Tuning an antibody Fv against a Streptomyces carrier domain

The site on this target, a carrier domain-containing protein from Streptomyces, mixes exposed leucines and valines with aspartates and arginines across helices and loops. A binder has to cover the greasy side chains without stranding their charged neighbours away from water or a polar partner. All structures and outcomes here are computed predictions rather than measurements, and real binding may differ.

Target sequence: MTREAVLAELEIRVRTVLGTRVGPELARDLPADARFDEIGIDSLDVVLVLAELEQRDAANTLTGKDLREAADCIDSLVRHLAERHG

Starting Fv: VH: QVQLVQSGAEVKKPGSSVKVSCKASGGSFSRYAISWVRQAPGQGLEWMGGIISIVDFTNYAQKFQGRVTITADESTSTAYMELSSLRSEDTAVYYCARTDEYRPGGVSRSTHAFGIWGQGTTVTVSS VL: QSALTQPASVSASPGQSITISCTGTSSDVALLNRISWYQQHPGKAPKLLIFDVSKRPSGVSHRFSGSKSGNTASLTISGLQAEDEADYYCSSYDVLTPAVFGTGTKVTVL

Predicted starting complex, target first:
């Protein structure tokens, strides 16, 4: 599977899980670089989306800076997942 | 329906540590922010720190950084707050509190507020 | 450093309305983006009255309302009743940032 195909698959997964929190229409249509905080998407909902996508274990820890960087937009979530799982 | 039940009162010597527990019952635990808030006699509320255990995220008030450790045990639905190097001014009631949710348009969202509180744990630091 | 200042006390007679202010001392206007309000009776844990500036949790009387303007959030208690005699705290909190509590206001019903 090409890197481009992997990233596209991850974006579909991110949008699917995000849709369970913010509604499927918004999750489908939101530009991948749109900042969640500028469009009013709740920061805890994004953290919970990240938790569902990552299935974190006890050995992993996040600082406030790392969490904010990962939870900035759809692209940052995709990038984080590709780096941590790929 | 969700309750937070804290461990019992403690009397400690200066220089020692205390570890207070906060057990959640009647609801889930790891997906919510759990905070610790203290109140000295006749004083206001003071946020100490918090945890979101499903992502292993913690943050602390600058005043307590280096003295407080907040942890959670998901298997027992229990959060812990440990305060070290105790002084007499640490005498206070220590509360745990959890965020709750509301459902605008049928979708659950965090209130970003302390909707659920434990009963409080009195910690007395005296010689 | 962030702080939220409230009047030390406010008093009024039953049936009157009161307003409690909560003013930020920081130049960061975002401090007031997520303001919540708590009521505390003596010897009891705090109770959430208002979250996200103006929203009421289920079960909280419509006599409590919240608003903000500029660097000040406000809690209004209309139709003041004896059981409203308590301490009141504002708080700025987003789960990803450290919380701040206001200095507290004692409400006395005359």
């Amino acid at each position: 599977m090409t890197r481009e195909a992997v990233l596209a698959e991850l974006e579909i997964r991110v949008r699917t899980v995000l849709g369970t929190r913010v509604g499927p229409e918004l999750a489908r249509d939101l530009p991948a670089d749109a900042r969640f905080d500028e469009i009013g998407i709740d920061s805890l909902d994004v953290v919970l989306v990240l938790a569902e996508l990552e299935q974190r274990d006890a050995a992993n820890t996040l600082t406030g800076k790392d969490l904010r960087e990962a939870a900035d937009c759809i692209d940052s979530l995709v990038r984080h997942l590709a780096e941590r799982h790929g | 329906q969700v309750q937070l039940v804290q461990s019992g009162a403690e009397v400690k010597k200066p220089g020692s540590s205390v570890k207070v527990s906060c057990k959640a019952s009647g609801g889930s635990f790891s997906r919510y922010a759990i905070s610790w808030v203290r109140q000295a006699p006749g004083q206001g509320l003071e946020w100490m720190g918090g945890i979101i255990s499903i992502v292993d995220f913690t943050n602390y008030a600058q005043k307590f950084q280096g003295r407080v450790t907040i942890t959670a045990d998901e298997s027992t639905s229990t959060a812990y707050m440990e305060l070290s190097s105790l002084r007499s001014e640490d005498t206070a009631v220590y509360y745990c509190a959890r965020t709750d949710e509301y459902r605008p348009g049928g979708v659950s969202r965090s209130t970003h507020a302390f909707g659920i509180w434990g009963q409080g744990t009195t910690v007395t630091v005296s010689s | 450093q962030s702080a939220l200042t409230q009047p030390a006390s406010v008093s009024a007679s039953p049936g009157q309305s009161i307003t409690i202010s909560c003013t930020g001392t920081s130049s960061d206007v975002a401090l007031l983006n997520r303001i919540s309000w708590y009521q505390q009776h003596p010897g009891k844990a705090p109770k959430l009255l208002i979250f996200d500036v103006s929203k009421r949790p289920s079960g909280v009387s419509h006599r409590f309302s919240g608003s903000k303007s500029g660097n000040t959030a406000s809690l209004t208690i209309s139709g003041l009743q004896a059981e409203d005699e308590a301490d009141y705290y504002c708080s700025s909190y987003d789960v990803l940032t450290p919380a701040v509590f206001g200095t507290g206001t004692k409400v006395t019903v005359l």

Binder residues are labelled VH or VL, and numbering is sequential along each chain rather than by an antibody scheme. In the starting model, CDR-H2 covers target Val47, Ala51, Leu62, Gly64 and Leu67. CDR-H3 reaches target Arg21, Asp42, Leu44 and Asp45, while VL adds a salt bridge to target Asp42 and further nonpolar contact. Each step mutates the incumbent, the best design so far, and is compared with it.

Step 1 mutates VH Phe57 to Val, and predicted affinity decreases. The CDR-H2 phenyl ring lies against target Gly64 and Leu67, whereas the variant cannot be placed reliably. A shorter side chain may cover this patch less well in the starting background. The starting design remains the incumbent.

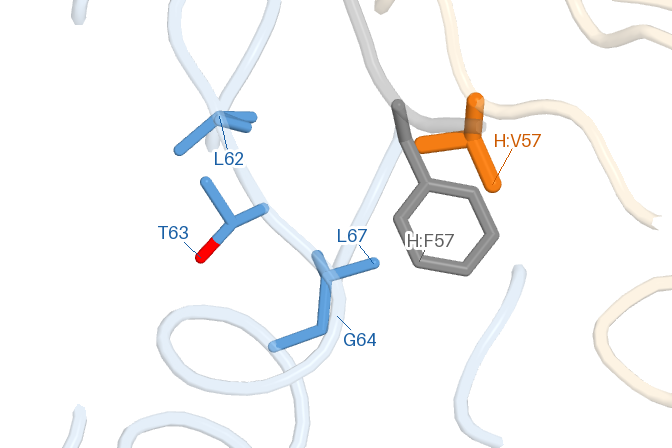
VH Phe57 to Val, with the old side chain in gray, the new one in orange, and target Leu62, Thr63, Gly64 and Leu67 in blue. Dashes in these pictures mark polar contacts in a single prediction; the description keeps to bonds found in a majority of the models.

Step 2, VH Arg31 to Ile, is expected to reduce affinity. This CDR-H1 arginine sits near the like charge of target Arg21 but also rests on target Leu48. Isoleucine removes the charge, yet yields no dependable complex. The arginine's reach or solvation may be worth more than the repulsion costs, and it stays.

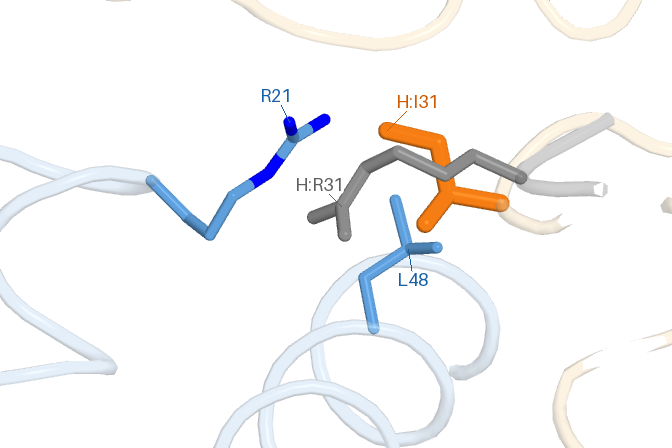
VH Arg31 to Ile, beside target Arg21 and Leu48.

Step 3 combines VH Ala33 to Leu with VH Thr111 to Ser, and predicted affinity increases. Neither original residue holds a steady target contact. The CDR-H1 leucine now grazes target Leu44, and the CDR-H3 serine forms a backbone hydrogen bond with target Asp42. Elsewhere, VH Ile52 meets target Leu44, VL Val95 meets target Ser43, and VL Arg34 trades its salt bridge with target Asp42 for a hydrogen bond to the backbone of target Gly40. Losing threonine's methyl may let the loop settle, but this step does not separate the mutations. Both are carried forward.

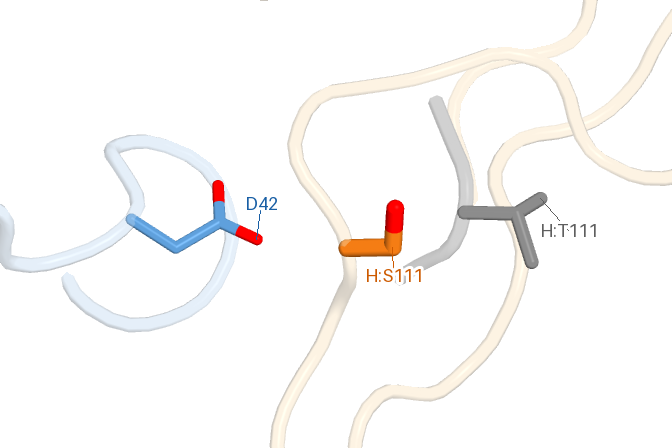
VH Thr111 to Ser, with target Asp42.

Step 4 pairs VH Val55 to Thr with VH Asn59 to Val, and predicted affinity decreases sharply. In the incumbent's CDR-H2, the valine sits against target Val47 and Leu62, and the asparagine just reaches target Arg68. The variant's binding geometry is uncertain. A hydroxyl on that nonpolar patch could be costly to desolvate, though either mutation may be responsible. Neither is kept.

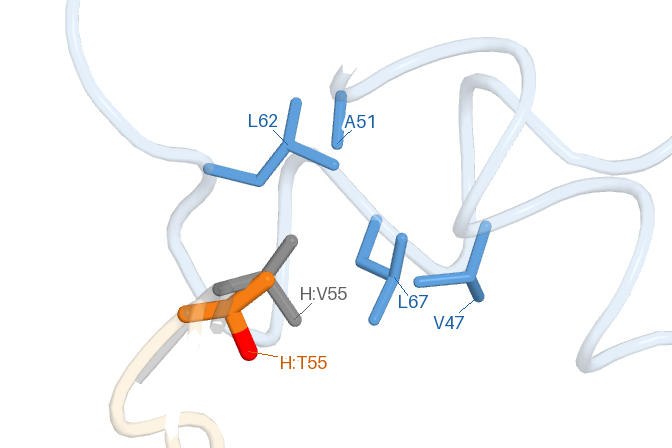
VH Val55 to Thr, with the variant overlaid on the earlier design's pose near target Val47, Ala51, Leu62 and Leu67.

Step 5 changes VL Leu96 to Trp, which is expected to reduce affinity. The CDR-L3 leucine contacts target Ser43 and Leu67 and has a backbone hydrogen bond with target Arg68. With tryptophan no trustworthy arrangement emerges, perhaps because the rigid indole fits poorly where leucine sits. Leucine is retained.

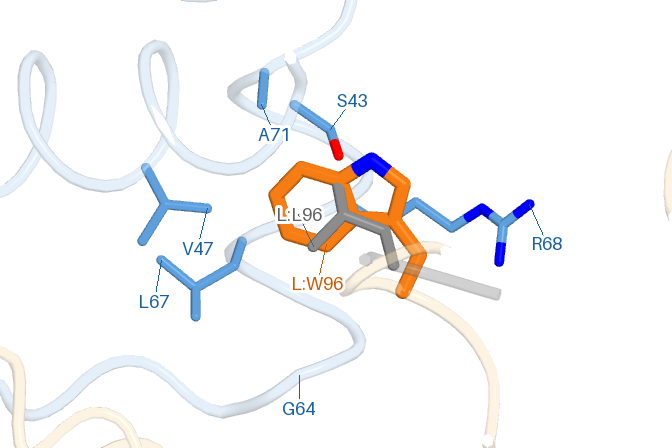
VL Leu96 to Trp, among target Ser43, Val47, Gly64, Leu67, Arg68 and Ala71.

Step 6 takes VH Ser110 to Lys, and predicted affinity decreases greatly. This CDR-H3 serine lies against target Leu44 and makes a backbone hydrogen bond with target Asp45. Lysine could in principle pair with that aspartate, but the variant has no well-defined placement. A plausible reading is that the loop approaches too closely to house a long side chain. The incumbent stands.

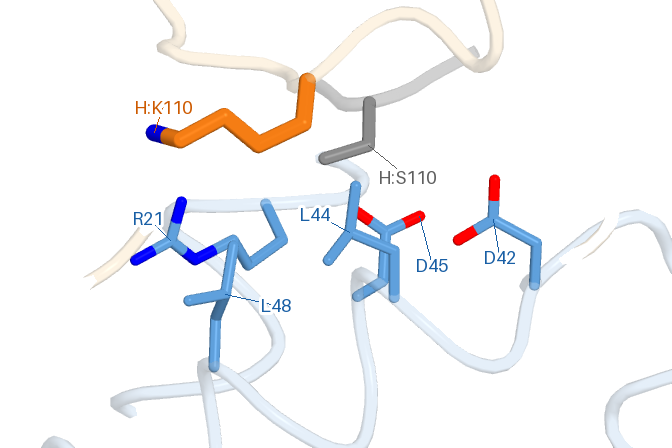
VH Ser110 to Lys, with target Arg21, Asp42, Leu44, Asp45 and Leu48.

Step 7, VH Ser110 to Thr with VH Phe114 to Leu, is expected to reduce affinity substantially. The serine's contacts with target Leu44 and Asp45 cannot be traced in the uncertain new complex. The phenylalanine has no steady target contact but may support CDR-H3 from within. Lost support or crowding by the added methyl could explain the result, and both mutations are dropped.

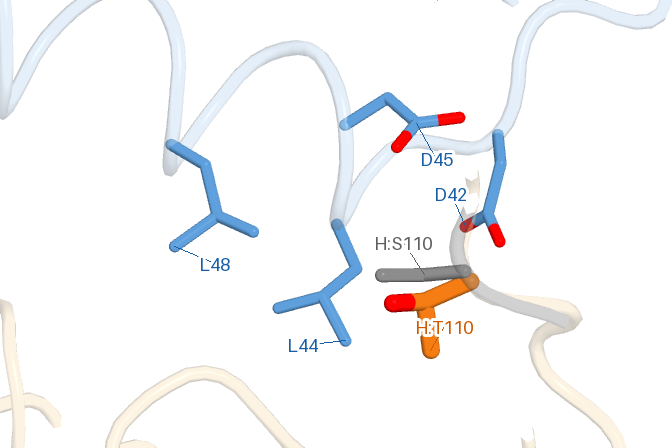
VH Ser110 to Thr, with the variant overlaid on the earlier design's pose near target Asp42, Leu44, Asp45 and Leu48.

Step 8 mutates VH Ser110 to Asn alone, and predicted affinity decreases steeply. Where serine sits close against target Leu44 and Asp45, asparagine gives no reliable docking. Since the amide is neutral and can form hydrogen bonds, size or shape seems a likelier problem at this position than charge alone. Serine stays.

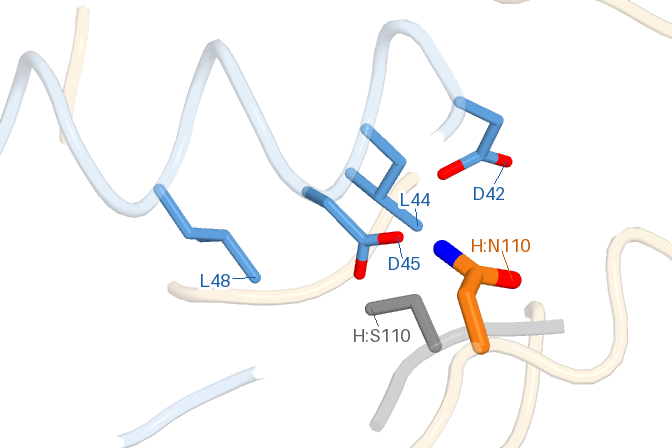
VH Ser110 to Asn, with target Asp42, Leu44, Asp45 and Leu48.

Step 9 joins VH Val107 to Ala with VL Asp94 to Glu, giving a large decrease in predicted affinity. Beforehand, the CDR-H3 valine leans on target Arg21 and the CDR-L3 aspartate hydrogen bonds to target Ser43. The new contacts are unresolved. Alanine offers less nonpolar surface and glutamate may overshoot the hydrogen bond, but their shares are unknown. The pair is discarded.

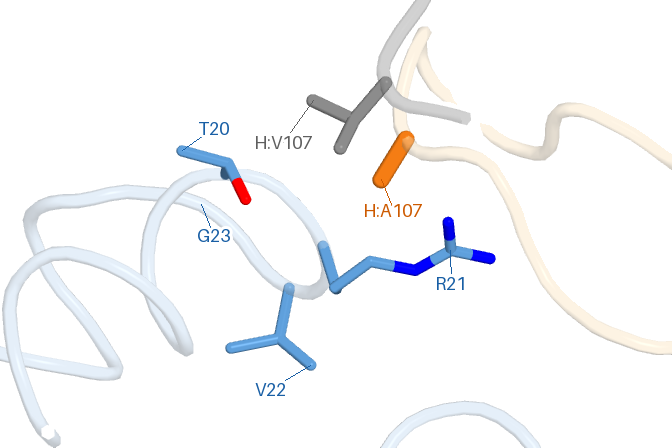
VH Val107 to Ala, near target Thr20, Arg21, Val22 and Gly23.

Step 10 introduces VH Ile54 to Tyr and VH Ser110 to Arg, which together are expected to reduce affinity strongly. The CDR-H2 isoleucine only brushes target Leu48, while the serine engages target Leu44 and Asp45. No credible pose results. Crowding by arginine would match the earlier steps, although tyrosine may contribute. The incumbent is unchanged.

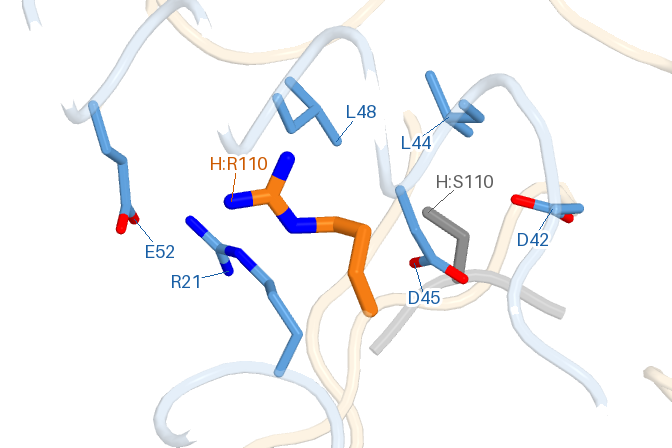
VH Ser110 to Arg, with target Arg21, Asp42, Leu44, Asp45, Leu48 and Glu52.

Step 11 combines VH Leu33 to Ala with VH Ser110 to Thr, and predicted affinity decreases. Both outgoing residues touch target Leu44, the leucine only lightly, and the variant's placement is doubtful. The loss is smaller than with threonine in step 7, so the accompanying mutation appears to matter. Neither change is adopted.

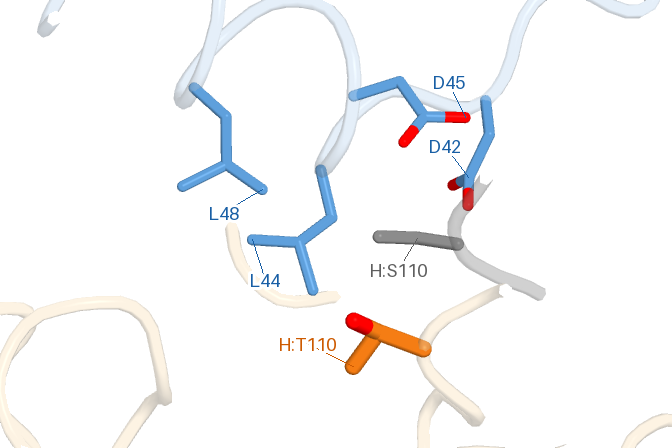
VH Ser110 to Thr, beside target Asp42, Leu44, Asp45 and Leu48.

Step 12, VH His112 to Ser, is expected to enhance affinity. In the incumbent, this CDR-H3 histidine simply rests against target Asp42, whereas serine hydrogen bonds to it through both side chain and backbone. VH Ser110 gains a hydrogen bond to target Asp45, while VH Ser111 loses its backbone bond to target Asp42. The small hydroxyl side chain probably lets the loop align its donors with the carboxylates. This variant becomes the incumbent.

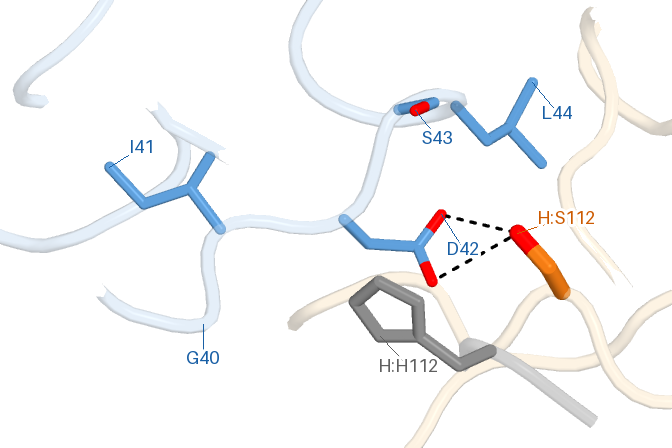
VH His112 to Ser, with target Gly40, Ile41, Asp42, Ser43 and Leu44.

Step 13 pairs VH Phe57 to Leu with VH Ser110 to Arg, and predicted affinity decreases sharply. The incumbent's ring covers target Gly64 and Leu67, and its serine now hydrogen bonds to target Arg21 and Asp45 while touching target Leu44. The variant cannot be positioned with confidence. Arginine would bring bulk and a like charge near target Arg21, though the leucine's effect is not isolated. Both are set aside.

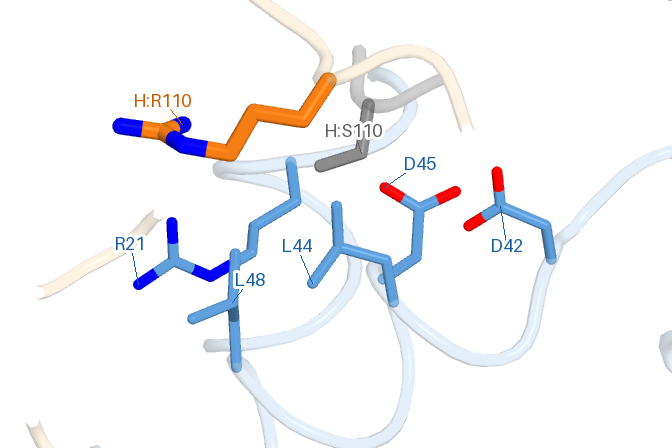
VH Ser110 to Arg, among target Arg21, Asp42, Leu44, Asp45 and Leu48.

Step 14 returns VH Leu33 to Ala on its own, and predicted affinity increases. Either residue makes only glancing contact with target Leu44, so the contacts do not explain the gain. The result hints that VH Ser111 is the useful half of step 3, although the background has since changed. Alanine is carried forward.

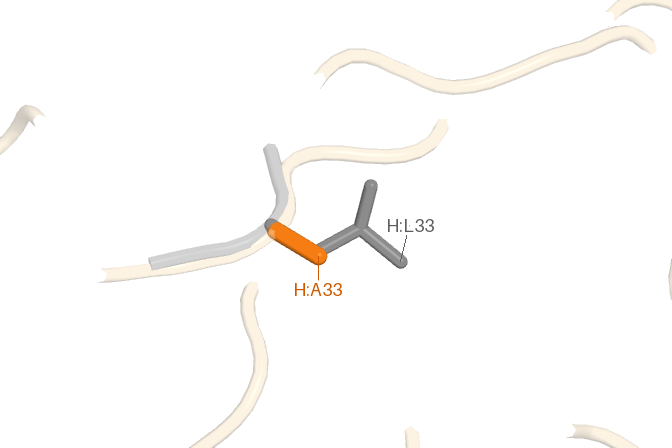
VH Leu33 to Ala, with no target residue close enough to be drawn.

Step 15, VH Phe57 to Val with VH Asp100 to Thr, is expected to enhance affinity. Valine keeps the ring's contact with target Leu67 and exchanges target Gly64 for Thr63. VH position 100, in CDR-H3, has no steady target contact before or after. VH Ile52 shifts from target Leu44 to Val47, and VH Glu101 loses a salt bridge with target Arg21. Because the same valine is unfavorable in step 1, the gain may come from an indirect effect of threonine or depend on the altered CDR-H3. Both mutations enter the incumbent.

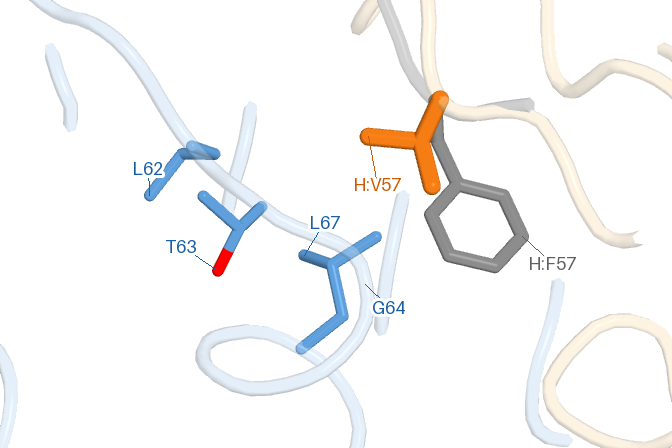
VH Phe57 to Val, beside target Leu62, Thr63, Gly64 and Leu67.

Step 16 makes VH Tyr32 to Glu and VL Leu96 to Tyr together, and predicted affinity decreases greatly. In CDR-H1, glutamate loses a faint contact with target Leu44. The VL tyrosine keeps leucine's contacts with target Ser43, Leu67 and Arg68, reaches target Val47 and Ala71, and adds a backbone hydrogen bond with target Arg68. VL Arg34 gains contact with target Gly40, and VL Val95 a backbone bond with target Ser43. However, VL Asp94 loses its hydrogen bond to that serine, and VH Val57 leaves target Thr63. Those losses or the new charge may outweigh the broader contact. The incumbent holds.

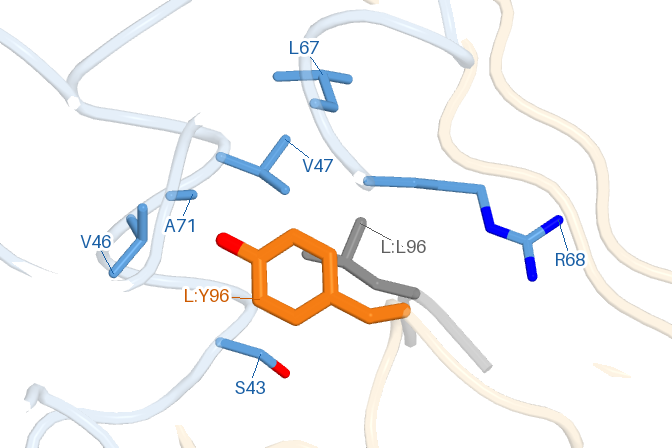
VL Leu96 to Tyr, with target Ser43, Val46, Val47, Leu67, Arg68 and Ala71.

Step 17, VH Arg109 to Lys with VL Asn33 to Tyr, is expected to reduce affinity. The CDR-H3 arginine lies along target Val22 and hydrogen bonds to the backbone of target Gly40, whereas lysine merely skims target Arg21 and Asp45. VH Val107 also loses target Val22. In CDR-L1, asparagine and tyrosine alike only graze target Asp37. This points toward the guanidinium group mattering beyond its charge, without isolating it. Neither mutation is kept.

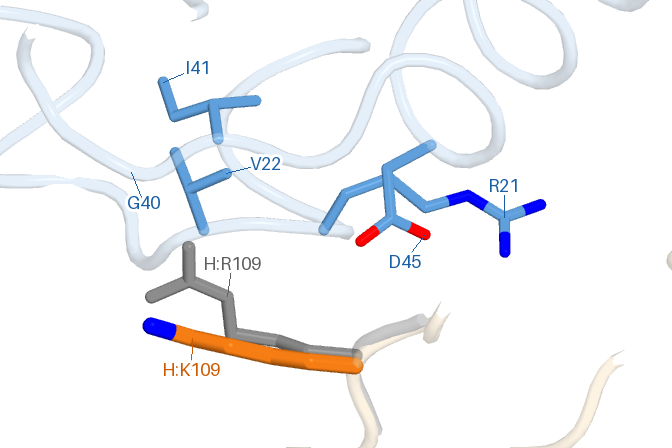
VH Arg109 to Lys, near target Arg21, Val22, Gly40, Ile41 and Asp45.

The best design overall is the incumbent from step 15, with predicted affinity far above the start and a confidently modelled interface. It carries VH Phe57 to Val, VH Asp100 to Thr, VH Thr111 to Ser and VH His112 to Ser.

Final Fv: VH: QVQLVQSGAEVKKPGSSVKVSCKASGGSFSRYAISWVRQAPGQGLEWMGGIISIVDVTNYAQKFQGRVTITADESTSTAYMELSSLRSEDTAVYYCARTTEYRPGGVSRSSSAFGIWGQGTTVTVSS VL: QSALTQPASVSASPGQSITISCTGTSSDVALLNRISWYQQHPGKAPKLLIFDVSKRPSGVSHRFSGSKSGNTASLTISGLQAEDEADYYCSSYDVLTPAVFGTGTKVTVL

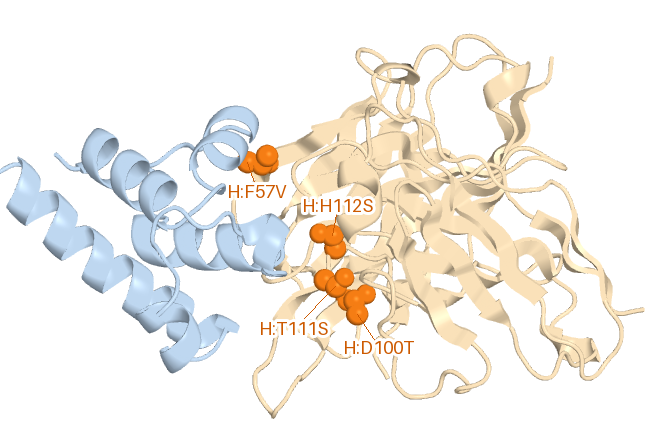
The whole final complex, with the target in pale blue, the binder in pale orange and side chains that differ from the start as orange spheres.

For this target, the predictions favor small hydrogen-bonding residues where CDR-H3 meets the aspartates: VH Ser110 at target Asp45 and Arg21, and VH Ser112 at target Asp42, with VH Ser111 between them. VH Arg109 and VL Arg34 bond to the target backbone at Gly40 and Ile41, and VL Asp94 pairs with target Ser43. Around this polar centre they favor aliphatic cover, with VH Ile52, Ile54, Val55 and Val57 over target Val47, Leu48, Ala51, Thr63 and Leu67, VH Val107 on target Val22, and VL Val95 and Leu96 across target Ser43, Leu44, Leu67 and Arg68.

The clearest thing to avoid is enlarging VH Ser110, since every variant that does so loses predicted affinity. The predictions also disfavor isoleucine at VH 31, prefer alanine to leucine at VH 33, and lean against large aromatics at VL 96. Paired mutations give weaker warnings against a polar VH 55, a shorter VH 107, lysine at VH 109 and a longer acid at VL 94. Valine at VH 57 is favored only alongside the CDR-H3 changes, so these mutations are best carried as a set.